Interviewer: A phenylalanine on a loop, next to a leucine-rich patch, marks this site on a PPPDE domain-containing protein from Daphnia pulex.

The target is: MSRSNAGAAYTYKLYFYAEVDSPNGREYSMRNEEILVKLGTLTDTSEKIEEVSYYTNPLNNLQLYKGAVKPTGLENLWGIAHHAYIVFKTQSWWWSIEKNDAGITIQRSKKIEFVRDKYRRTRRPESFTTGIGCEKSKIIHNRTVKQLVEFIQRKRFVDELYDVFLKNCQNFADKIYDDFF

The starting minibinder, of 92 residues, is: GLEKELKKELKKILKKGLSIEEQVEEFFKFTQRLGEELKVKFFDSEEKFREFVREAFRGYEIILKQTGDEQEAFNFLYEIILIYYKQMKKLN

Computed backbone of the complex, before any changes:
Amino acid sequence: MSRSNAGAAYTYKLYFYAEVDSPNGREYSMRNEEILVKLGTLTDTSEKIEEVSYYTNPLNNLQLYKGAVKPTGLENLWGIAHHAYIVFKTQSWWWSIEKNDAGITIQRSKKIEFVRDKYRRTRRPESFTTGIGCEKSKIIHNRTVKQLVEFIQRKRFVDELYDVFLKNCQNFADKIYDDFF
Amino acid sequence: GLEKELKKELKKILKKGLSIEEQVEEFFKFTQRLGEELKVKFFDSEEKFREFVREAFRGYEIILKQTGDEQEAFNFLYEIILIYYKQMKKLN
Repeated sequence: MSRSNAGAAYTYKLYFYAEVDSPNGREYSMRNEEILVKLGTLTDTSEKIEEVSYYTNPLNNLQLYKGAVKPTGLENLWGIAHHAYIVFKTQSWWWSIEKNDAGITIQRSKKIEFVRDKYRRTRRPESFTTGIGCEKSKIIHNRTVKQLVEFIQRKRFVDELYDVFLKNCQNFADKIYDDFF
Repeated sequence: GLEKELKKELKKILKKGLSIEEQVEEFFKFTQRLGEELKVKFFDSEEKFREFVREAFRGYEIILKQTGDEQEAFNFLYEIILIYYKQMKKLN
């Protein structure tokens, strides 16, 4: 599920699910200036990040260039047809981070399927012929959760209004994967 | 509603034998009228929206040539634009 609740405007908030698969798991929300302090209280931000992967899921039954390199000159179409998100592993947890038309969401779980295959406990959309795809991944040696959180706060991604063409889910995922990792 | 109006207009444009640039212009004007009627701002930049629409009609042509299936090509065109409209409607 890459989209916010129906009818909700962009919130300018980061949402955090400390253990998203827990039936008693709590949701936290925070403005950009609160991110480092609140996540520092809620998590061990000294944890080292060991691996990062870039995932996509289709938003409908479109079959535009499945399994092929994203075509030149159709980037806007590809970015609209797919949701992009980041999954990373720390010593103790699997995490996902993504941006949509409601805000930014970080999910954490002991089990990868609850962050890779689901969004807020709901299975991510798939089509008849296309499912969740890992586009790329790499091993990480020199990054911590604290550094990621500082990067997000410094760049103020939360404060960038979601835009279908520019400041969208793919733009955010690209910046996390390429500019931070 | 929005879905029926969109389908009707896309079929109308596709039947006219227009160049892609003519299709883009006709669809741009339709989107402006629809936005005024629904009180929705469907685009901030005319240039970016025209670029998206051009890609959508080009994508229709690509799928039609690859598959020979006009319905599949139309479903692609309709669905990608509907996704865009729904996202813009939600942001407004």

How do they meet?

Designer: That phenylalanine is the target's F165, which touches K48, F52 and Y84 on the binder's third and fourth helices. All structures and binding effects here are computed, and would need confirming by experiment.

Interviewer: Take K90W/L91Y, on helix 4. Binder K90 forms a salt bridge with target D101 and hydrogen bonds with S4 and the N5 backbone, while L91 rests against target Y162. Is this variant going to bind worse?

Designer: Yes, the prediction is worse, with no reliable placement. Trading a salt bridge and hydrogen bonds for aromatic bulk may be the cost.

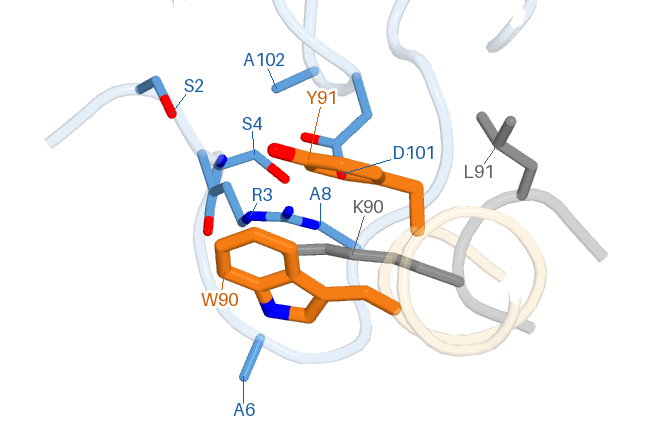
K90W/L91Y laid onto the earlier pose, with old side chains gray, new ones orange and target residues, including S4 and D101, blue. Only one of the repeated predictions is pictured each time, with dashes for its possible hydrogen bonds; the text goes by what most predictions agree on, which may be fewer bonds.

Interviewer: On helix 3, E55 lies against target G73, L74, N76 and L77, hydrogen-bonding to the last two, near the like-charged E75. Would E55P compromise the hold?

Designer: Yes, that is the expectation, and no clear binding mode emerges. Proline cannot make those hydrogen bonds and probably distorts the helix.

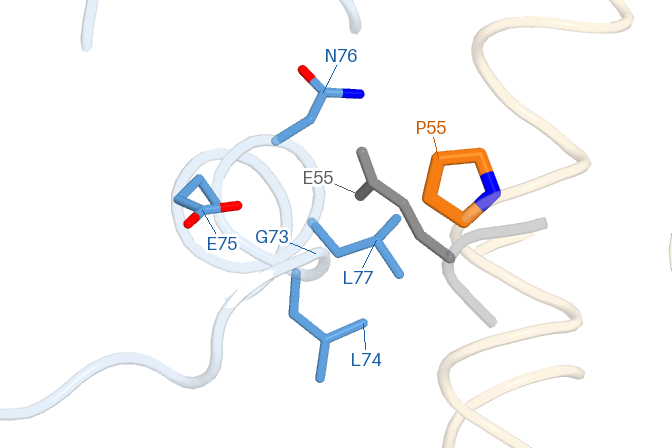
E55P beside target L74, E75, N76 and L77.

Interviewer: In E79D/I80Q/Q87N/L91V, binder E79 grazes target L62, and binder I80 sits against target L77, I80 and A81. Q87 and L91 meet target V164 and Y162, respectively. Does affinity improve?

Designer: No, predicted affinity drops, and the arrangement is uncertain. A polar glutamine in a hydrophobic patch is a plausible cause, though the other mutations could contribute.

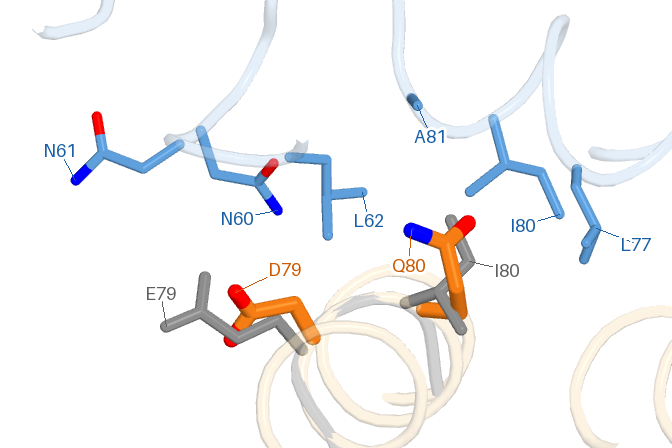
I80Q/E79D laid onto the earlier pose, near target L62, L77 and I80.

Interviewer: On helix 4, F76 touches target L62, L64 and L77, and Q87 touches target V164. Is complex formation favoured or disfavoured by F76Q/Q87R?

Designer: Favoured, as modelled, so this becomes the running best. Q76 hydrogen-bonds to the backbone of target Q63, and R87 to that of target I80 while keeping the V164 contact. Long polar side chains seem to suit backbone groups beside the hydrophobic patch, but neither mutation can take sole credit.

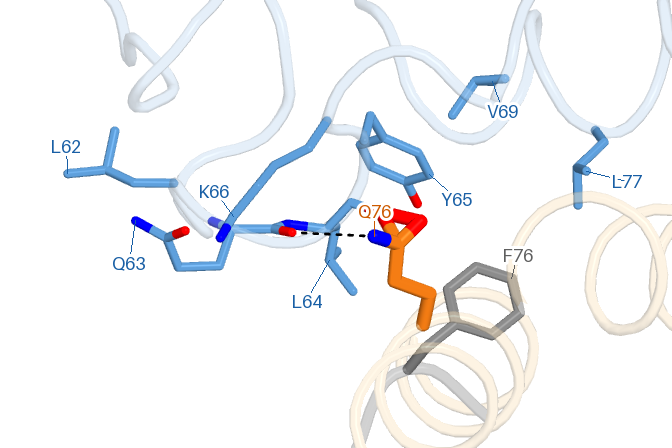
F76Q among target L62, Q63, L64 and L77.

Interviewer: Binder Y84 nestles against target I80, V164 and F165. Would you call Y84M affinity-enhancing, affinity-reducing or neutral?

Designer: Affinity-reducing, by prediction, with no dependable pose. A flexible methionine probably cannot replace the broad ring spanning those hydrophobic side chains.

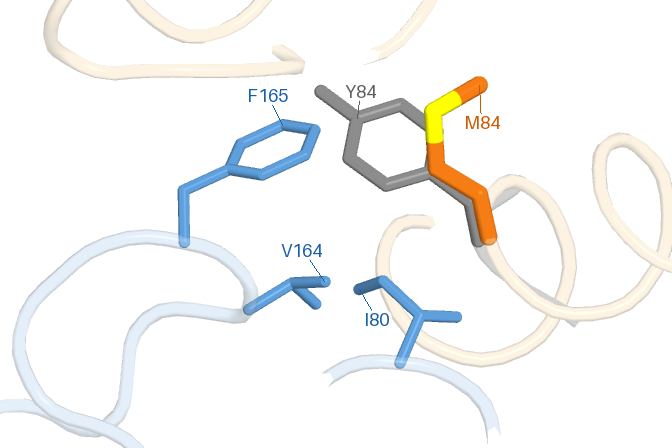
Y84M beside target I80, V164 and F165.

Interviewer: Binder K90 still pairs with target D101, and L91 leans on target Y162. Would you expect K90E/L91A to loosen the hold?

Designer: Yes, the modelled hold loosens. Neither new residue keeps a stable contact, and binder F52 loses its touch on target N76. Glutamate likely repels D101, and alanine may be too short to reach Y162.

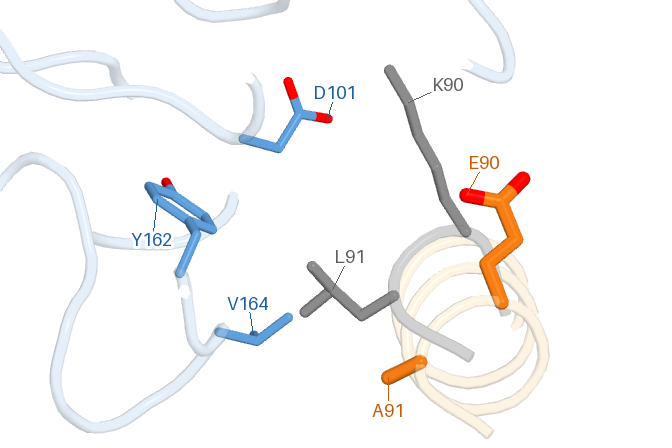
K90E/L91A near target D101, Y162 and V164.

Interviewer: Consider E51D/Q66K/Y84I/R87L. E51 hydrogen-bonds to target N76, and Q66 brushes target G67. Y84 covers target I80, V164 and F165, while R87 bonds to that I80's backbone and touches V164. Will this bind worse?

Designer: Yes, far worse in the prediction, and no trustworthy pose remains. Losing the ring together with arginine's hydrogen bond could undermine helix 4's grip, although the effects cannot be separated.

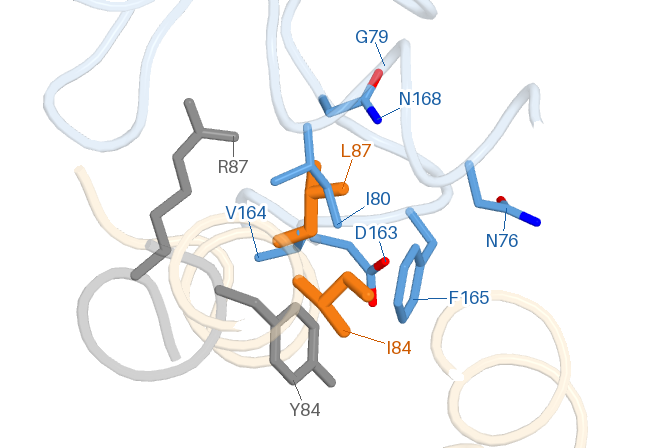
Y84I/R87L laid onto the earlier pose, near target I80, V164 and F165.

Interviewer: In I20K/K48S/E51K/Q76F, I20 has no lasting target contact. K48 and E51 hydrogen-bond to target N76, K48 also touches target F165, and binder Q76 bonds to the target's Q63 backbone. Is the hold likely to suffer?

Designer: Yes, it is predicted to weaken, with the placement unresolved. Restoring phenylalanine removes a hydrogen bond to the backbone, and lysine at 20 might disturb the binder's own fold. No single mutation can be blamed.

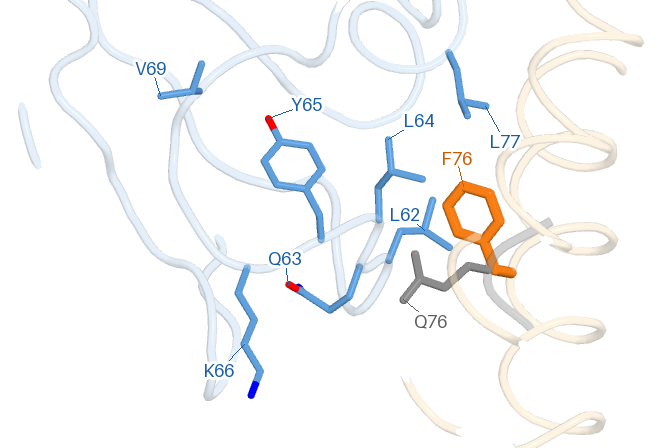
Q76F beside target L62, Q63 and L64.

Interviewer: Binder F49 and G59 make no consistent target contact, Y84 lies on target I80, V164 and F165, and L91 on target Y162. Does F49M/G59I/Y84V/L91W favour or disfavour the complex?

Designer: It is computed to disfavour it strongly, leaving no convincing pose. Valine's short reach would fit the earlier losses on replacing Y84, but the other mutations may matter too.

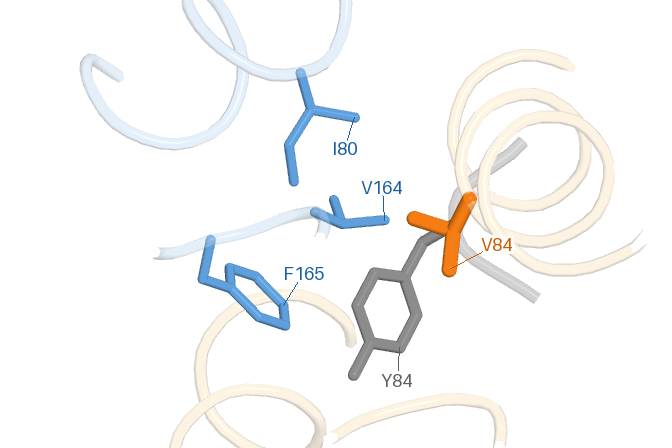
Y84V near target I80, V164 and F165.

Interviewer: For F42L/K48S/G59L/E79G, only K48 starts with steady contacts, bonding to target N76 and touching F165. Can you tell me whether affinity improves?

Designer: Yes, predicted affinity improves, giving a new running best with a shifted pose. S48 hydrogen-bonds to target D163 and touches L166, while binder L59 reaches target A68, L74 and L77. Binder G79 skims target L62, and L42 has no stable contact. Binder E51 and E55 gain contact with target F165, and E55 moves away from target G73 and E75. Added hydrophobic contact and less charge repulsion may both help. K48S also appears in an earlier losing set, so a group's result says little about each member.

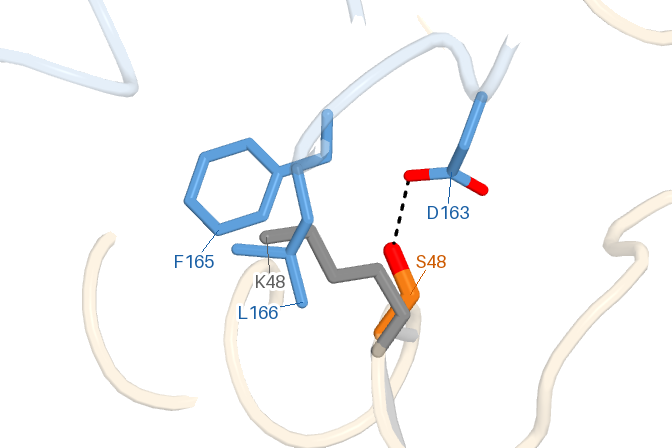
K48S with the old binder laid onto the new pose, near target D163, F165 and L166.

Interviewer: Binder L59 now meets target A68, L74 and L77, and I83 meets target N60, L62 and I80. How would you categorise L59I/I83V?

Designer: Strongly affinity-reducing in the prediction, with no settled placement. Isoleucine branches close to the backbone and may fit poorly at 59, while valine shortens the reach at 83. Even conservative mutations can matter greatly.

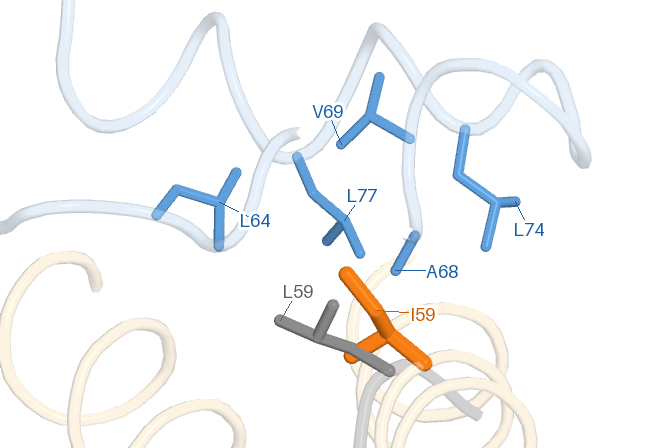
L59I among target A68, L74 and L77.

Interviewer: Binder E55 rests against target L74, L77 and F165. Would you expect E55Q to loosen the hold?

Designer: No, the computed hold tightens, and E55Q joins the running best. Q55 touches the same residues, and binder D44 no longer sits near the like-charged target D163. Glutamine keeps glutamate's shape without its charge, which probably makes it cheaper to bury against hydrophobic neighbours. Unlike proline, it also suits a helix.

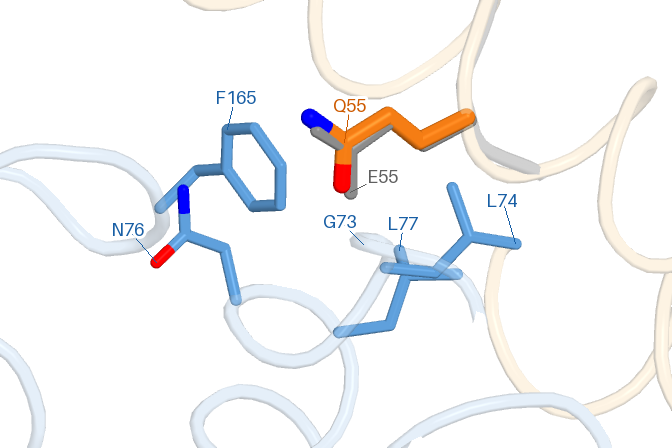
E55Q beside target L74, L77 and F165.

Interviewer: R87 now hydrogen-bonds to target Y162 and the backbones of target G79 and I80, and touches V164. L91 lies against target D101. Is R87Y/L91I going to bind worse?

Designer: Yes, it is predicted to bind far worse, and its position is unclear. A rigid ring may not fit where slender arginine reaches the backbone, though L91I could share the blame.

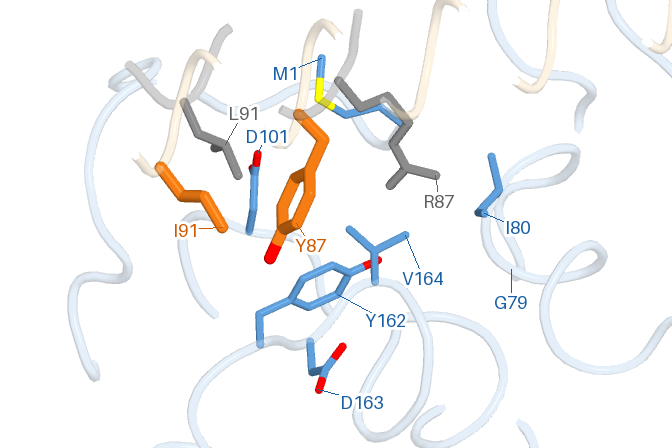
R87Y/L91I near target G79, I80, D101 and Y162.

Interviewer: Binder R58 touches target L74, and R87 has the network just described. Would R58M/R87Q compromise the hold?

Designer: Unlikely; the modelled hold is about the same, so the running best stands. M58 still touches target L74, and Q87 keeps the bond to the target's I80 backbone and the V164 contact. Arginine's additional bonds may be dispensable, unless methionine compensates for them.

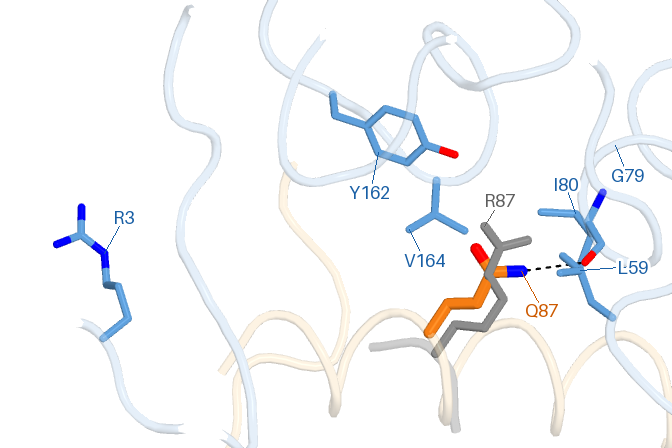
R87Q beside target I80, Y162 and V164.

Interviewer: In Q66Y/Q76M/K90F/L91F, Q66 lightly brushes target Y65, G67 and A68. Q76 bonds to the target backbone at Q63 and Y65 and lies against L64 and Y65. K90 has no persistent partner, and L91 touches target D101. Does this improve affinity?

Designer: No, predicted affinity falls sharply, without a credible pose. Methionine cannot reproduce glutamine's hydrogen bonds, and the added rings may crowd the interface edges, but either explanation is tentative.

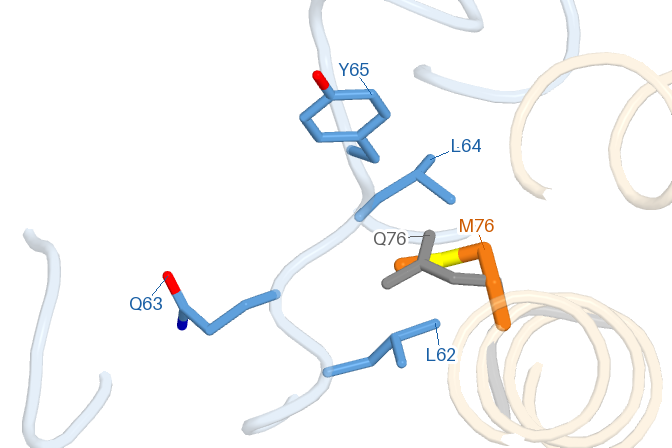
Q76M laid onto the earlier pose, near target Q63, L64 and Y65.

Interviewer: Binder L59 contacts target A68 and L77, and I63 contacts target Y65 and A68. Is complex formation favoured or disfavoured by L59M/I63V?

Designer: Favoured, according to the prediction, and both mutations are kept. M59 reaches target L64, V69 and L77, while V63 retains target Y65. Unbranched methionine may thread further into the patch, with the smaller valine making room, though neither is tested alone.

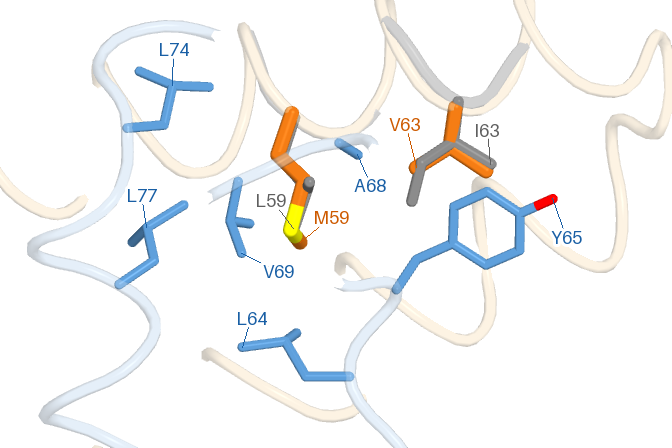
L59M/I63V among target L64, Y65, V69 and L77.

Interviewer: Which design is best overall?

Designer: That one, predicted to be far better than the start. It carries F42L/K48S/E55Q/G59M/I63V/F76Q/E79G/Q87R.

Its sequence is: GLEKELKKELKKILKKGLSIEEQVEEFFKFTQRLGEELKVKLFDSEESFREFVRQAFRMYEIVLKQTGDEQEAFNQLYGIILIYYKRMKKLN

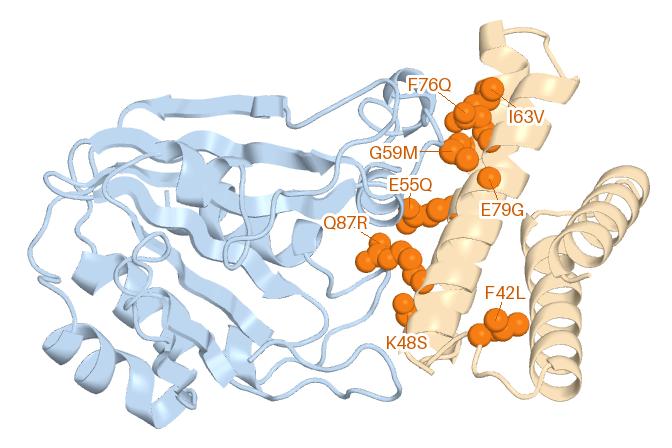
The whole final complex, with the target pale blue, the binder pale orange and side chains that differ from the start as orange spheres.

Interviewer: What does this target want from a binder?

Designer: The predictions favour a hydrophobic centre bordered by hydrogen bonds. Binder F52, M59, I80 and I83 cover the patch around target L62, L64, L77 and I80, and an aromatic ring at binder position 84 spans target I80 and V164. Beside target F165, neutral glutamine is preferred to glutamate at binder position 55. At the border, the favoured designs reach the target backbone with glutamine at 76 and arginine or glutamine at 87, and reach target D163 with a small polar serine at 48.

The predictions argue against proline at 55 and against losing the ring at 84. Less certainly, because these mutations only come in groups, they discourage isoleucine at 59, glutamine at 80, valine at 83, leucine or tyrosine at 87, hydrophobic replacements for Q76, and replacing the binder's L91.